# Shaping a minibinder against the copper chaperone PCu(A)C

The starting design is a 77-residue minibinder of strands, loops and helices, with no reliably predicted position on its target, the Streptomyces copper chaperone PCu(A)C. Every structure here is computed, and every verdict on binding is a prediction from a modelled interface rather than a measurement.

Target sequence: EGRVLLPSAGGAETAAFFRIRNTGGSADSLIRVTSRGVTGGITLGRHRMNGGNAAYRATVGSVGIPAGGSVTMSPRGVDLAVSAPAGKWNSGDLVPFTLEFRHSGRVEVLAVAVRPGSVPLE

Starting design: DDLPPEYILKLKNGSSIEFYQSAGEKKVRVWAEYKDNLLLPFSIKKSKFKSFDKTRKKMIKELKKQYPKLKKRIVEQ

Structure prediction before any mutation:
Amino acid sequence: EGRVLLPSAGGAETAAFFRIRNTGGSADSLIRVTSRGVTGGITLGRHRMNGGNAAYRATVGSVGIPAGGSVTMSPRGVDLAVSAPAGKWNSGDLVPFTLEFRHSGRVEVLAVAVRPGSVPLE
Amino acid sequence: DDLPPEYILKLKNGSSIEFYQSAGEKKVRVWAEYKDNLLLPFSIKKSKFKSFDKTRKKMIKELKKQYPKLKKRIVEQ
């Protein structure tokens, strides 16, 4: 299951999040993400604590998924920085992504476009 | 494995709205979360970023607009 956030007003960059399960017997890695619905590019990132300052996001080349394990992307952890949708996204639209894994190859998936802050504070 | 919050806004029901900051290469990201749901994400050019505290106060003001009963739910200090 995947989500991509609607871009904020005036901003071209947004984020996408997937939950990835590796059902295989060997470790694998997510090494590239692309989308026909995105014109500006997509980077994998991981949030880290820096020794002298606040946390930062480092662009990474890959994200490992252990054998039989999973990775859940999140705003505080691993994410996808997504630049410039190719067109206008509305809440609920399905945006195609291609996830490329080192061993499993390319997997076509859909993310739902969602508006941040739509959760009730109950 | 995750970032700690920069500021925690406690609510009377025992839950919290957590505010986070992280620096990217050219931008600072500031956002809030409630029970693992993302609220009000911002990506601000480093050259235009003033401070986390000013941004957080602006975000709380915006949250009060979006959730009118929020003022009554906040645990004061």
């Amino acid at each position: 299951e995947g989500r991509v956030l609607l871009p904020s007003a005036g901003g071209a960059e947004t984020a996408a999040f997937f939950r990835i399960r590796n059902t295989g017997g060997s470790a694998d890695s997510l090494i590239r993400v692309t989308s026909r619905g995105v014109t500006g590019g997509i980077t994998l990132g991981r949030h880290r604590m820096n020794g002298g300052n606040a946390a930062y996001r480092a662009t990474v080349g890959s994200v490992g998924i252990p054998a039989g394990g999973s990775v859940t992307m999140s705003p505080r952890g691993v994410d996808l920085a997504v630049s410039a949708p190719a067109g206008k996204w509305n809440s609920g639209d399905l945006v195609p992504f291609t996830l490329e894994f080192r061993h499993s190859g390319r997997v076509e998936v859909l993310a739902v476009a969602v508006r941040p802050g739509s959760v009730p504070l109950e | 494995d995750d970032l700690p919050p920069e500021y925690i806004l406690k609510l009377k029901n025992g839950s919290s709205i957590e505010f986070y900051q992280s620096a990217g290469e050219k931008k600072v990201r500031v956002w809030a979360e409630y029970k693992d749901n993302l609220l009000l994400p911002f990506s601000i050019k480093k050259s235009k970023f003033k401070s986390f505290d000013k941004t957080r106060k602006k975000m709380i003001k915006e949250l009060k607009k979006q959730y009118p009963k929020l003022k009554k739910r906040i645990v004061e200090q």

Each new design is made from the best one so far, called the working design, and compared with it. Mutations always refer to the binder.

## The binder's strands and N-terminal loop

The first design makes I17→L in strand 2. Without a settled pose, I17 has no contacts to assign. In a word, the prediction is neutral. Exchanging one hydrophobic isomer for another leaves the binder unplaced, and I17 stays.

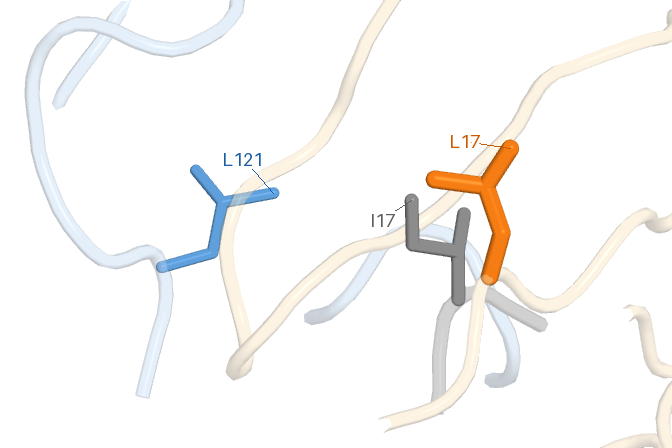
I17→L near target L121, with the old side chain gray, the new one orange and the target's residues blue. Throughout, dashed lines are the polar contacts of just the one model drawn; the text follows the consensus of the predictions, so the two can differ.

D2→T removes a negative charge from the N-terminal loop, whose partners are likewise undefined. Predicted affinity stays about level with the working design. There is still no dependable pose to interpret, and the mutation is set aside.

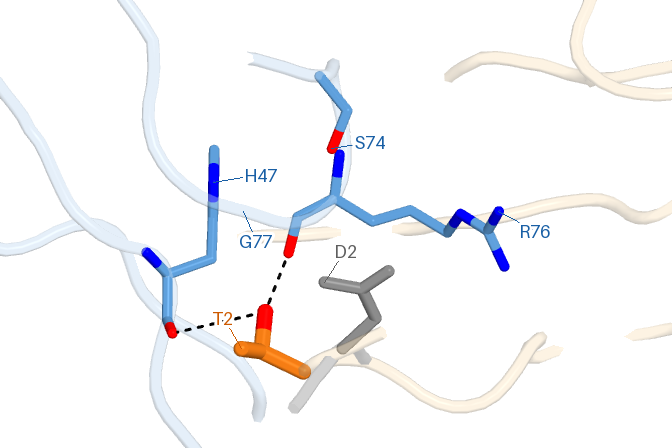
D2→T with target H47, S74, R76 and G77.

L38→I moves a side-chain branch in strand 4, again at a residue with no assignable contacts. Per the model, it probably enhances recognition of the target, and by a large margin. The binder now takes a defined position: I38 rests against target L5, F17 and P75, and its backbone hydrogen-bonds to that of target G117. Isoleucine branches at the β-carbon and favors extended backbones, so it may steady the strand while fitting this hydrophobic patch. This becomes the working design.

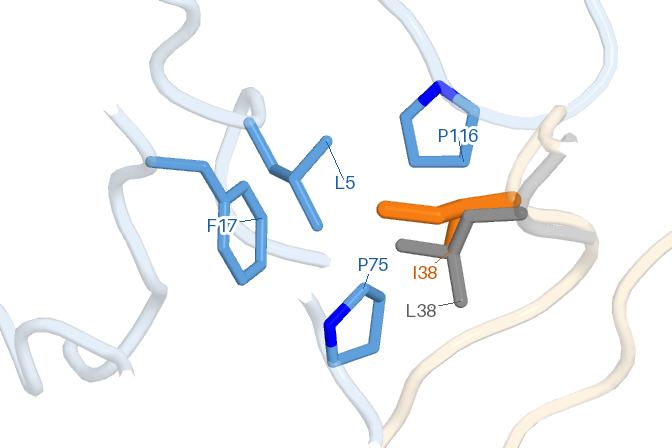
L38→I with target L5, F17, P75 and P116.

## Strands 2 and 4 and their neighboring loops

The next design combines P4→I, A23→N and S43→G. P4 lies against target M49, A23 in strand 2 forms backbone hydrogen bonds with target A55 and R57, and S43 in strand 4 grazes target E13. With these in place, predicted binding is weaker. I4 only brushes M49, N23 keeps the backbone bonds, G43 has no lasting contact, and binder L3 loses its backbone bond to target R76. Removing proline may loosen the N-terminal loop, but the three effects cannot be separated. None is kept.

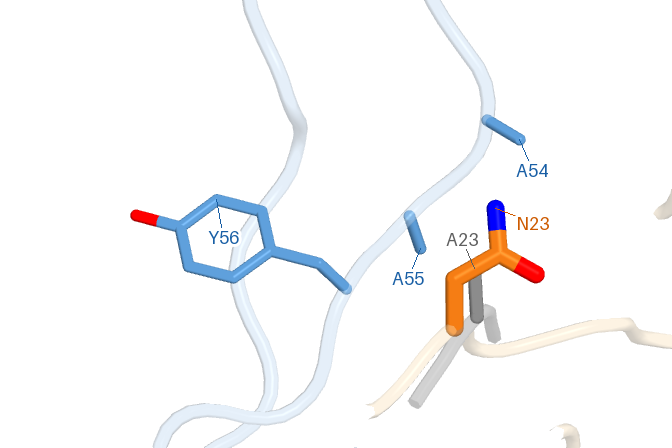
A23→N with target A54, A55 and Y56.

Another design joins A23→N to D1→G and N37→D. D1 skims target H47, A23 pairs with the target backbone, and N37 leans on target V119. Under these mutations, modelled affinity moves downward. G1 lightly touches target R76 and G77, while N23 and D37 keep their predecessors' contacts. Binder D2, however, loses its packing and salt bridge with target R76, and binder L3 leaves target M49. Disturbing this loop may contribute, and the set is dropped.

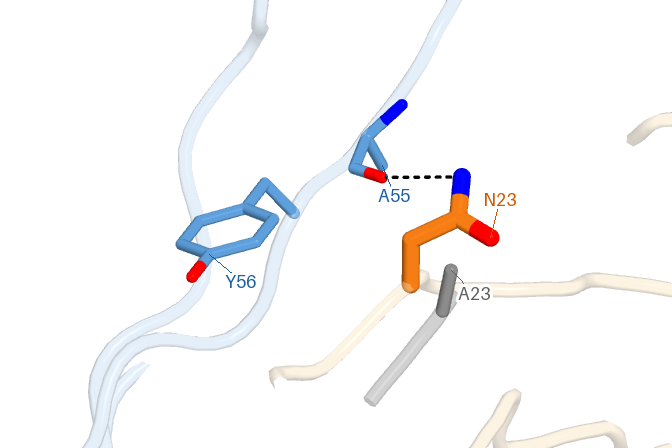
A23→N beside target A55 and Y56.

E6→K, I38→R and F42→M come together. E6 grazes target A55, I38 covers the hydrophobic patch, and F42 has no persistent partner in this pose. The prediction, in short, is much worse. The binder no longer settles on the target. Putting charged arginine against a nonpolar surface is a plausible cause, although it is not tested alone. The working design stands.

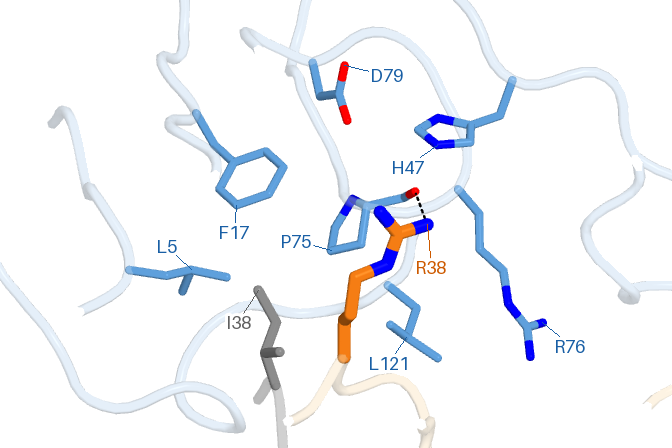
I38→R with target L5, F17, H47, P75, R76, D79 and L121.

K45→P changes a strand 4 residue that has no stable hold on the target. Predicted affinity is diminished. P45 makes no lasting contact either, and the new packing elsewhere, binder S22 on target Y56 and binder L70 on target L121, does not explain the decline. K45 stays.

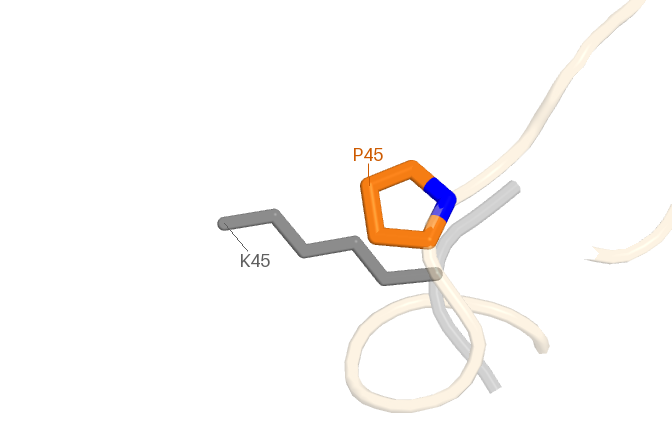
K45→P, with no target residue near enough to draw.

Now A23→N is made alone, at the residue paired with target A55 and R57. The model suggests that it probably impairs recognition. N23 keeps both backbone bonds, adds a hydrogen bond to the backbone of A55 and meets target Y56, so the contacts do not account for the loss. Asparagine may pay a cost in desolvation or backbone geometry that outweighs its extra interactions. Alanine is retained.

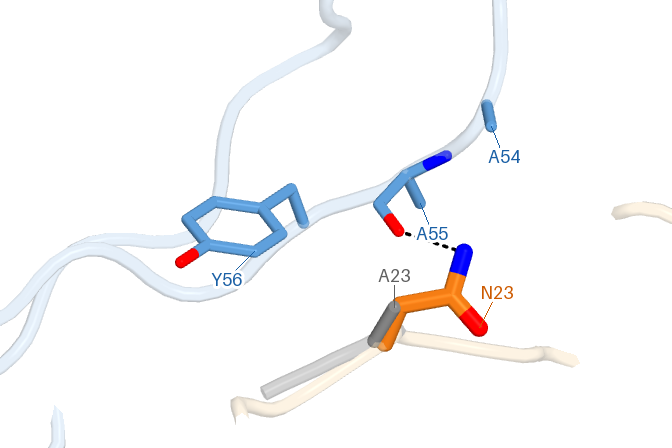
A23→N alongside target A54, A55 and Y56.

A23→D puts a carboxylate at the same backbone-pairing position. With it in place, binding is expected to be far weaker, and no reliable pose remains. Aspartate and asparagine both tend to suit paired strands poorly, and a charge is harder still to strip of water, which could explain the larger penalty. A23 stays.

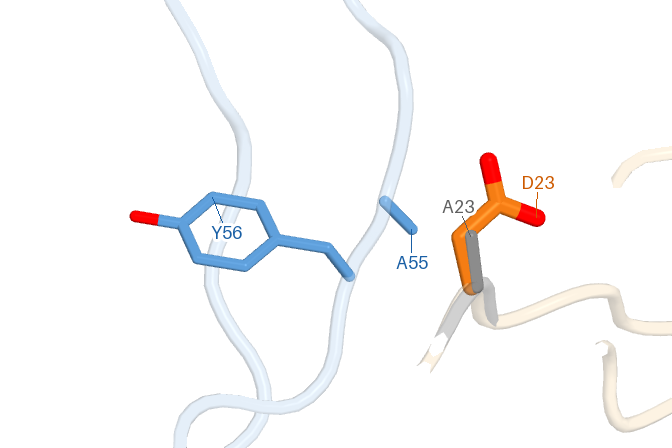
A23→D with target A55 and Y56.

The following design carries G24→L in the loop after strand 2, S43→G, and R56→K in helix 1. G24 and binder R56 have no steady partners, while S43 just reaches target E13. Under this combination, predicted affinity moves sharply upward. L24 lies against target R57, and G43 and K56 make no sustained contact. Binder L70 gains packing with target L121, while binder Y34 loses its hydrogen bond to the backbone of target E122. Leucine covering the aliphatic part of arginine is an appealing explanation, though it is not isolated. All three mutations enter the working design.

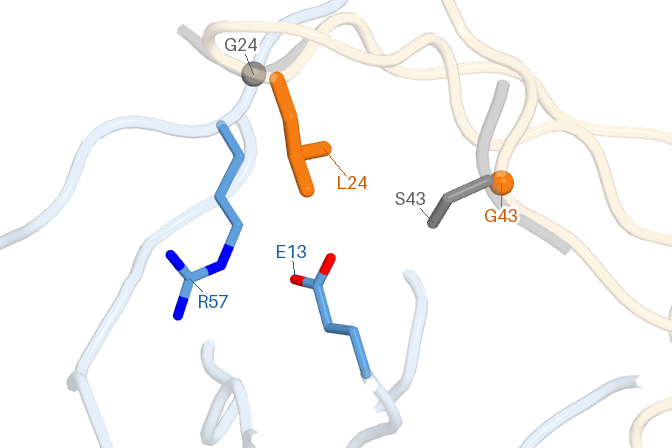
G24→L and S43→G with target E13 and R57.

A23→N, L24→G and N37→D follow. A23 now touches target Y56 as well as making its backbone bonds, L24 meets target R57, and N37 meets target V119. Summed up briefly, the prediction is much worse. N23 and D37 preserve their contacts, but G24 hardly reaches R57. Binder S22 loses packing with target H47 and its bond to the Y56 backbone, and binder L3 leaves target R48, although binder Y34 regains its bond to target E122. Losing leucine may compound the cost of asparagine at 23. The design is discarded.

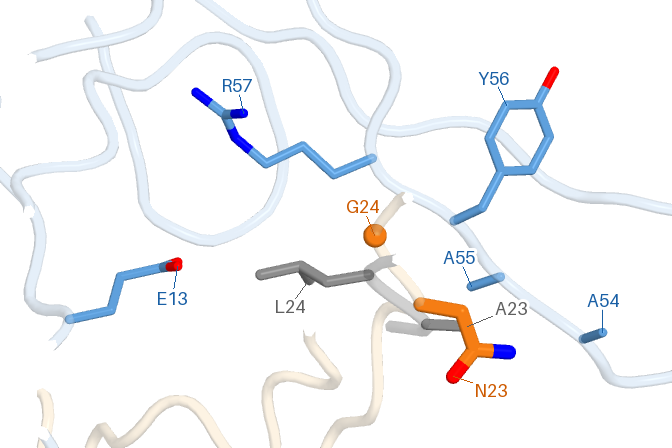
A23→N and L24→G with target E13, A54, A55, Y56 and R57.

## Around the target's L5, R76 and C-terminal tail

K45→P returns on the current working design, where K45 still has no regular partner. This time predicted affinity is roughly retained. P45 remains uninvolved, and binder L70 slips off target L121. The effect of a mutation can evidently depend on its background. Without a gain, K45 stays.

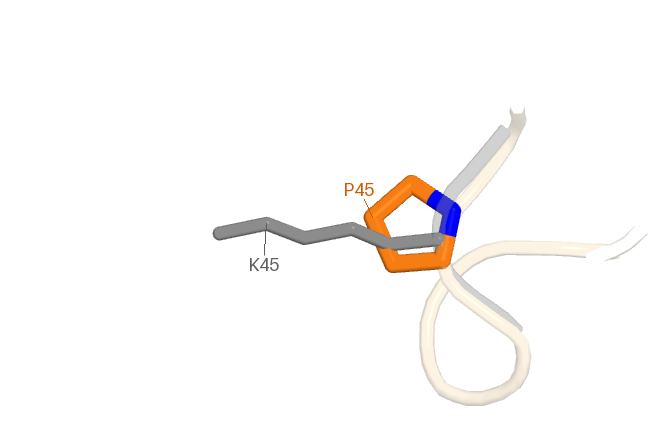
K45→P, with no target residue within drawing range.

F42→W enlarges a strand 4 aromatic that now rests on target L5. Per the model, recognition probably suffers greatly. W42 finds no steady contact. Binder Y67 loses its hydrogen bonds to the backbone of target G117 and V119, and binder L70 leaves target L121, although binder N37 gains contacts with V119 and L121. The larger ring may not fit, shifting the binder along the target's tail. F42 is kept.

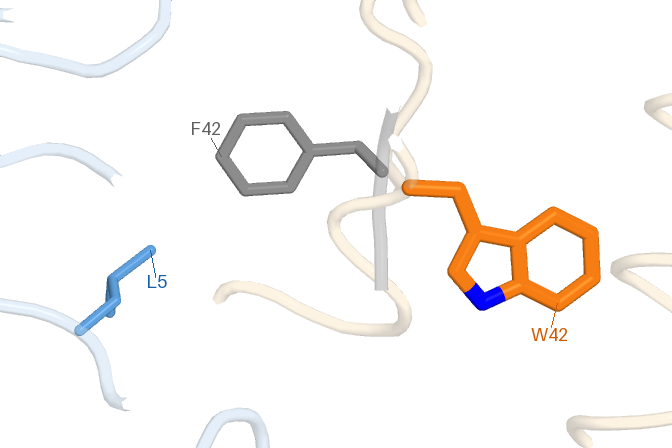
F42→W with target L5.

Y20→D, E33→F and Y67→N are made together. Y20 and E33 both lie against target R76, with E33 forming a salt bridge. Y67 bonds to the tail's backbone and touches target P120 and L121. With these mutations in place, computed binding is far weaker. The pose becomes uncertain, plausibly because the grips on R76 and the tail are disrupted at once. No single mutation can be blamed, and none is carried forward.

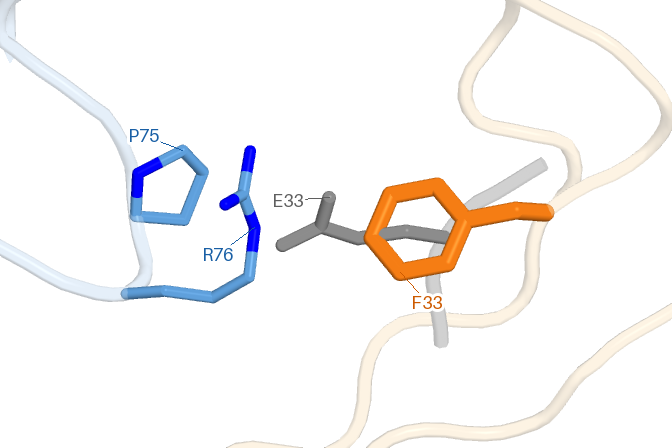
E33→F, laid onto the earlier design's pose, with target P75 and R76.

P41→M replaces a strand 4 proline that has no consistent target contact. Under this mutation, predicted affinity moves upward. M41 reaches target L5. Binder L39 gains a backbone bond with target G117, binder D36 a salt bridge with target R76, and binder Y34 a bond to the backbone of target E122. Methionine probably extends the hydrophobic contact, and removing proline may let the strand align better. M41 joins the working design.

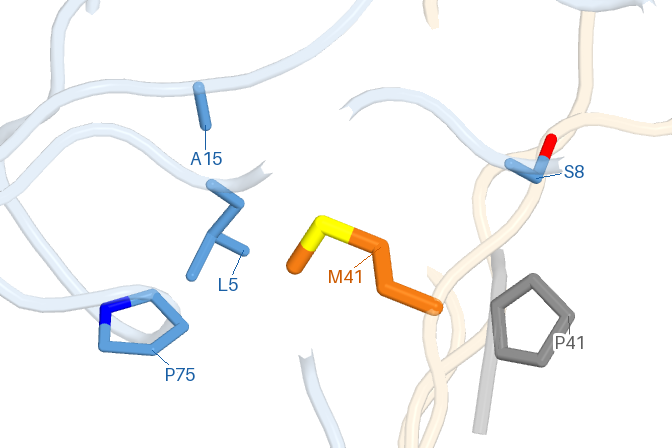
P41→M with target L5, S8, A15 and P75.

I38→V shortens the side chain lying on target L5, F17 and P75. In a word, the computed effect is neutral. V38 loses F17 but keeps L5, P75 and the backbone bond to target G117, while binder E33 gains contact with P75. Since valine serves about as well as isoleucine, whereas leucine fared much worse in the starting background, β-branching may matter more than size. I38 stays.

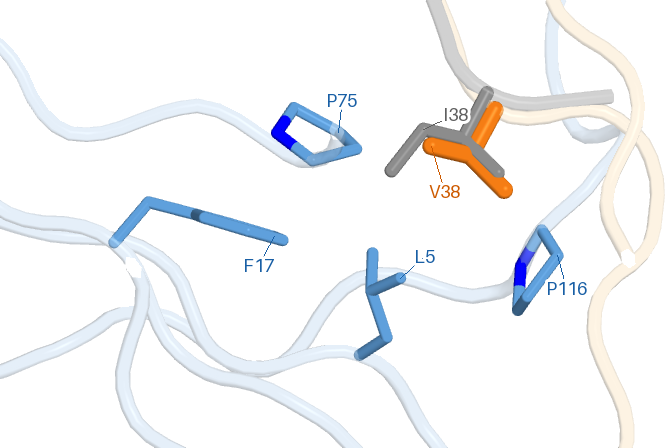
I38→V with target L5, F17, P75 and P116.

## The target's hydrophobic patch and H47–R57 strands

A23→I, Y34→L and I38→R span the interface. A23 pairs with the target backbone and touches target Y56, Y34 holds target L121 and E122, and I38 sits on the hydrophobic patch. Predicted affinity is greatly diminished. I23 keeps alanine's contacts, but neither L34 nor R38 has a steady partner. Binder L39 takes up contact with target L5 and P75, while binder D2 and L3 lose their bonds to target R76 and binder S22 its bond to Y56. This fits a need for a nonpolar residue at 38, without isolating it. The set is rejected.

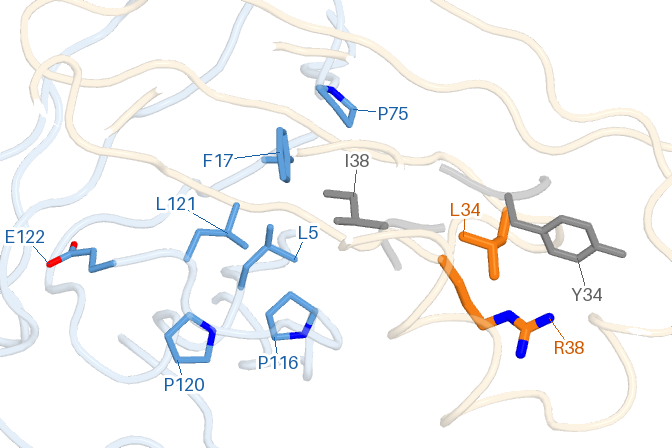
I38→R and Y34→L with target L5, F17, P75, P116, P120, L121 and E122.

S22→I alters a strand 2 serine that nestles against target H47, A55 and Y56, hydrogen-bonding to H47 and to the backbone of target Y56 and R57. According to the model, it probably impairs recognition severely. I22 touches all these residues but makes none of the hydrogen bonds. Binder L3 also loses target R48 and M49, and binder P4 loses M49. A small hydroxyl seems to suit this polar site, where added bulk may displace the N-terminal loop. S22 is kept.

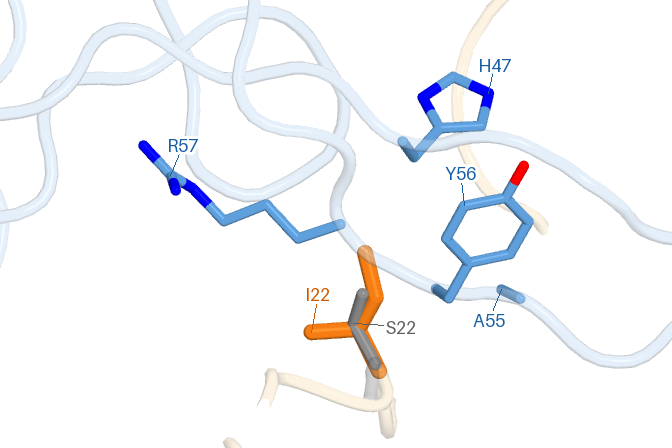
S22→I with target H47, A55, Y56 and R57.

## The whole interface

The best design overall carries G24→L, L38→I, P41→M, S43→G and R56→K. It is predicted to bind far better than the start, with a confidently modelled interface.

Final design: DDLPPEYILKLKNGSSIEFYQSALEKKVRVWAEYKDNILLMFGIKKSKFKSFDKTKKKMIKELKKQYPKLKKRIVEQ

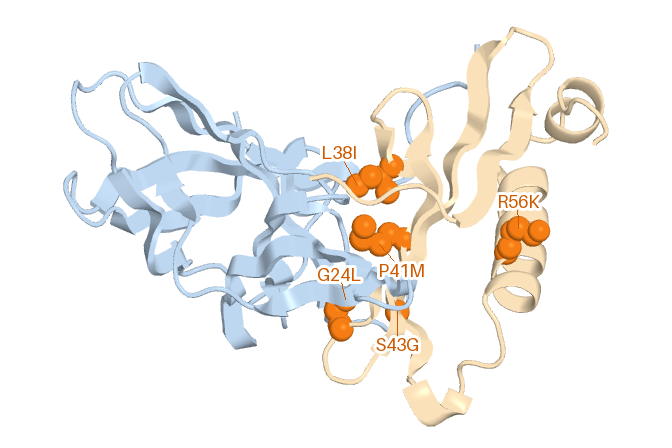
The final complex, with the target pale blue, the binder pale orange and the side chains that differ from the start as orange spheres.

On the target's L5, F17 and P75 patch, the predictions favor a β-branched hydrophobic residue at binder position 38, either isoleucine or valine. Nearby, they prefer methionine to proline at 41 and phenylalanine to tryptophan at 42.

Along target A55 to R57, they favor backbone pairing supported by small binder residues: serine at 22 for its hydrogen bonds, and alanine at 23. Leucine at 24 appears useful against R57, though the evidence comes only from combined mutations.

In the modelled complex, binder D2, E33 and D36 form salt bridges with target R76, while binder L3, Y20 and W31 pack around it. Binder Y34 and Y67 hold the target's tail through both packing and hydrogen bonds. These contacts argue for keeping acidic and aromatic side chains there, although their individual contributions are unresolved.

The predictions disfavor isoleucine at 22, asparagine or aspartate at 23, extra bulk at 42 and, judging from combined mutations, arginine at 38. They reward side chains whose size and polarity match the local surface, and an added contact is no guarantee of improvement.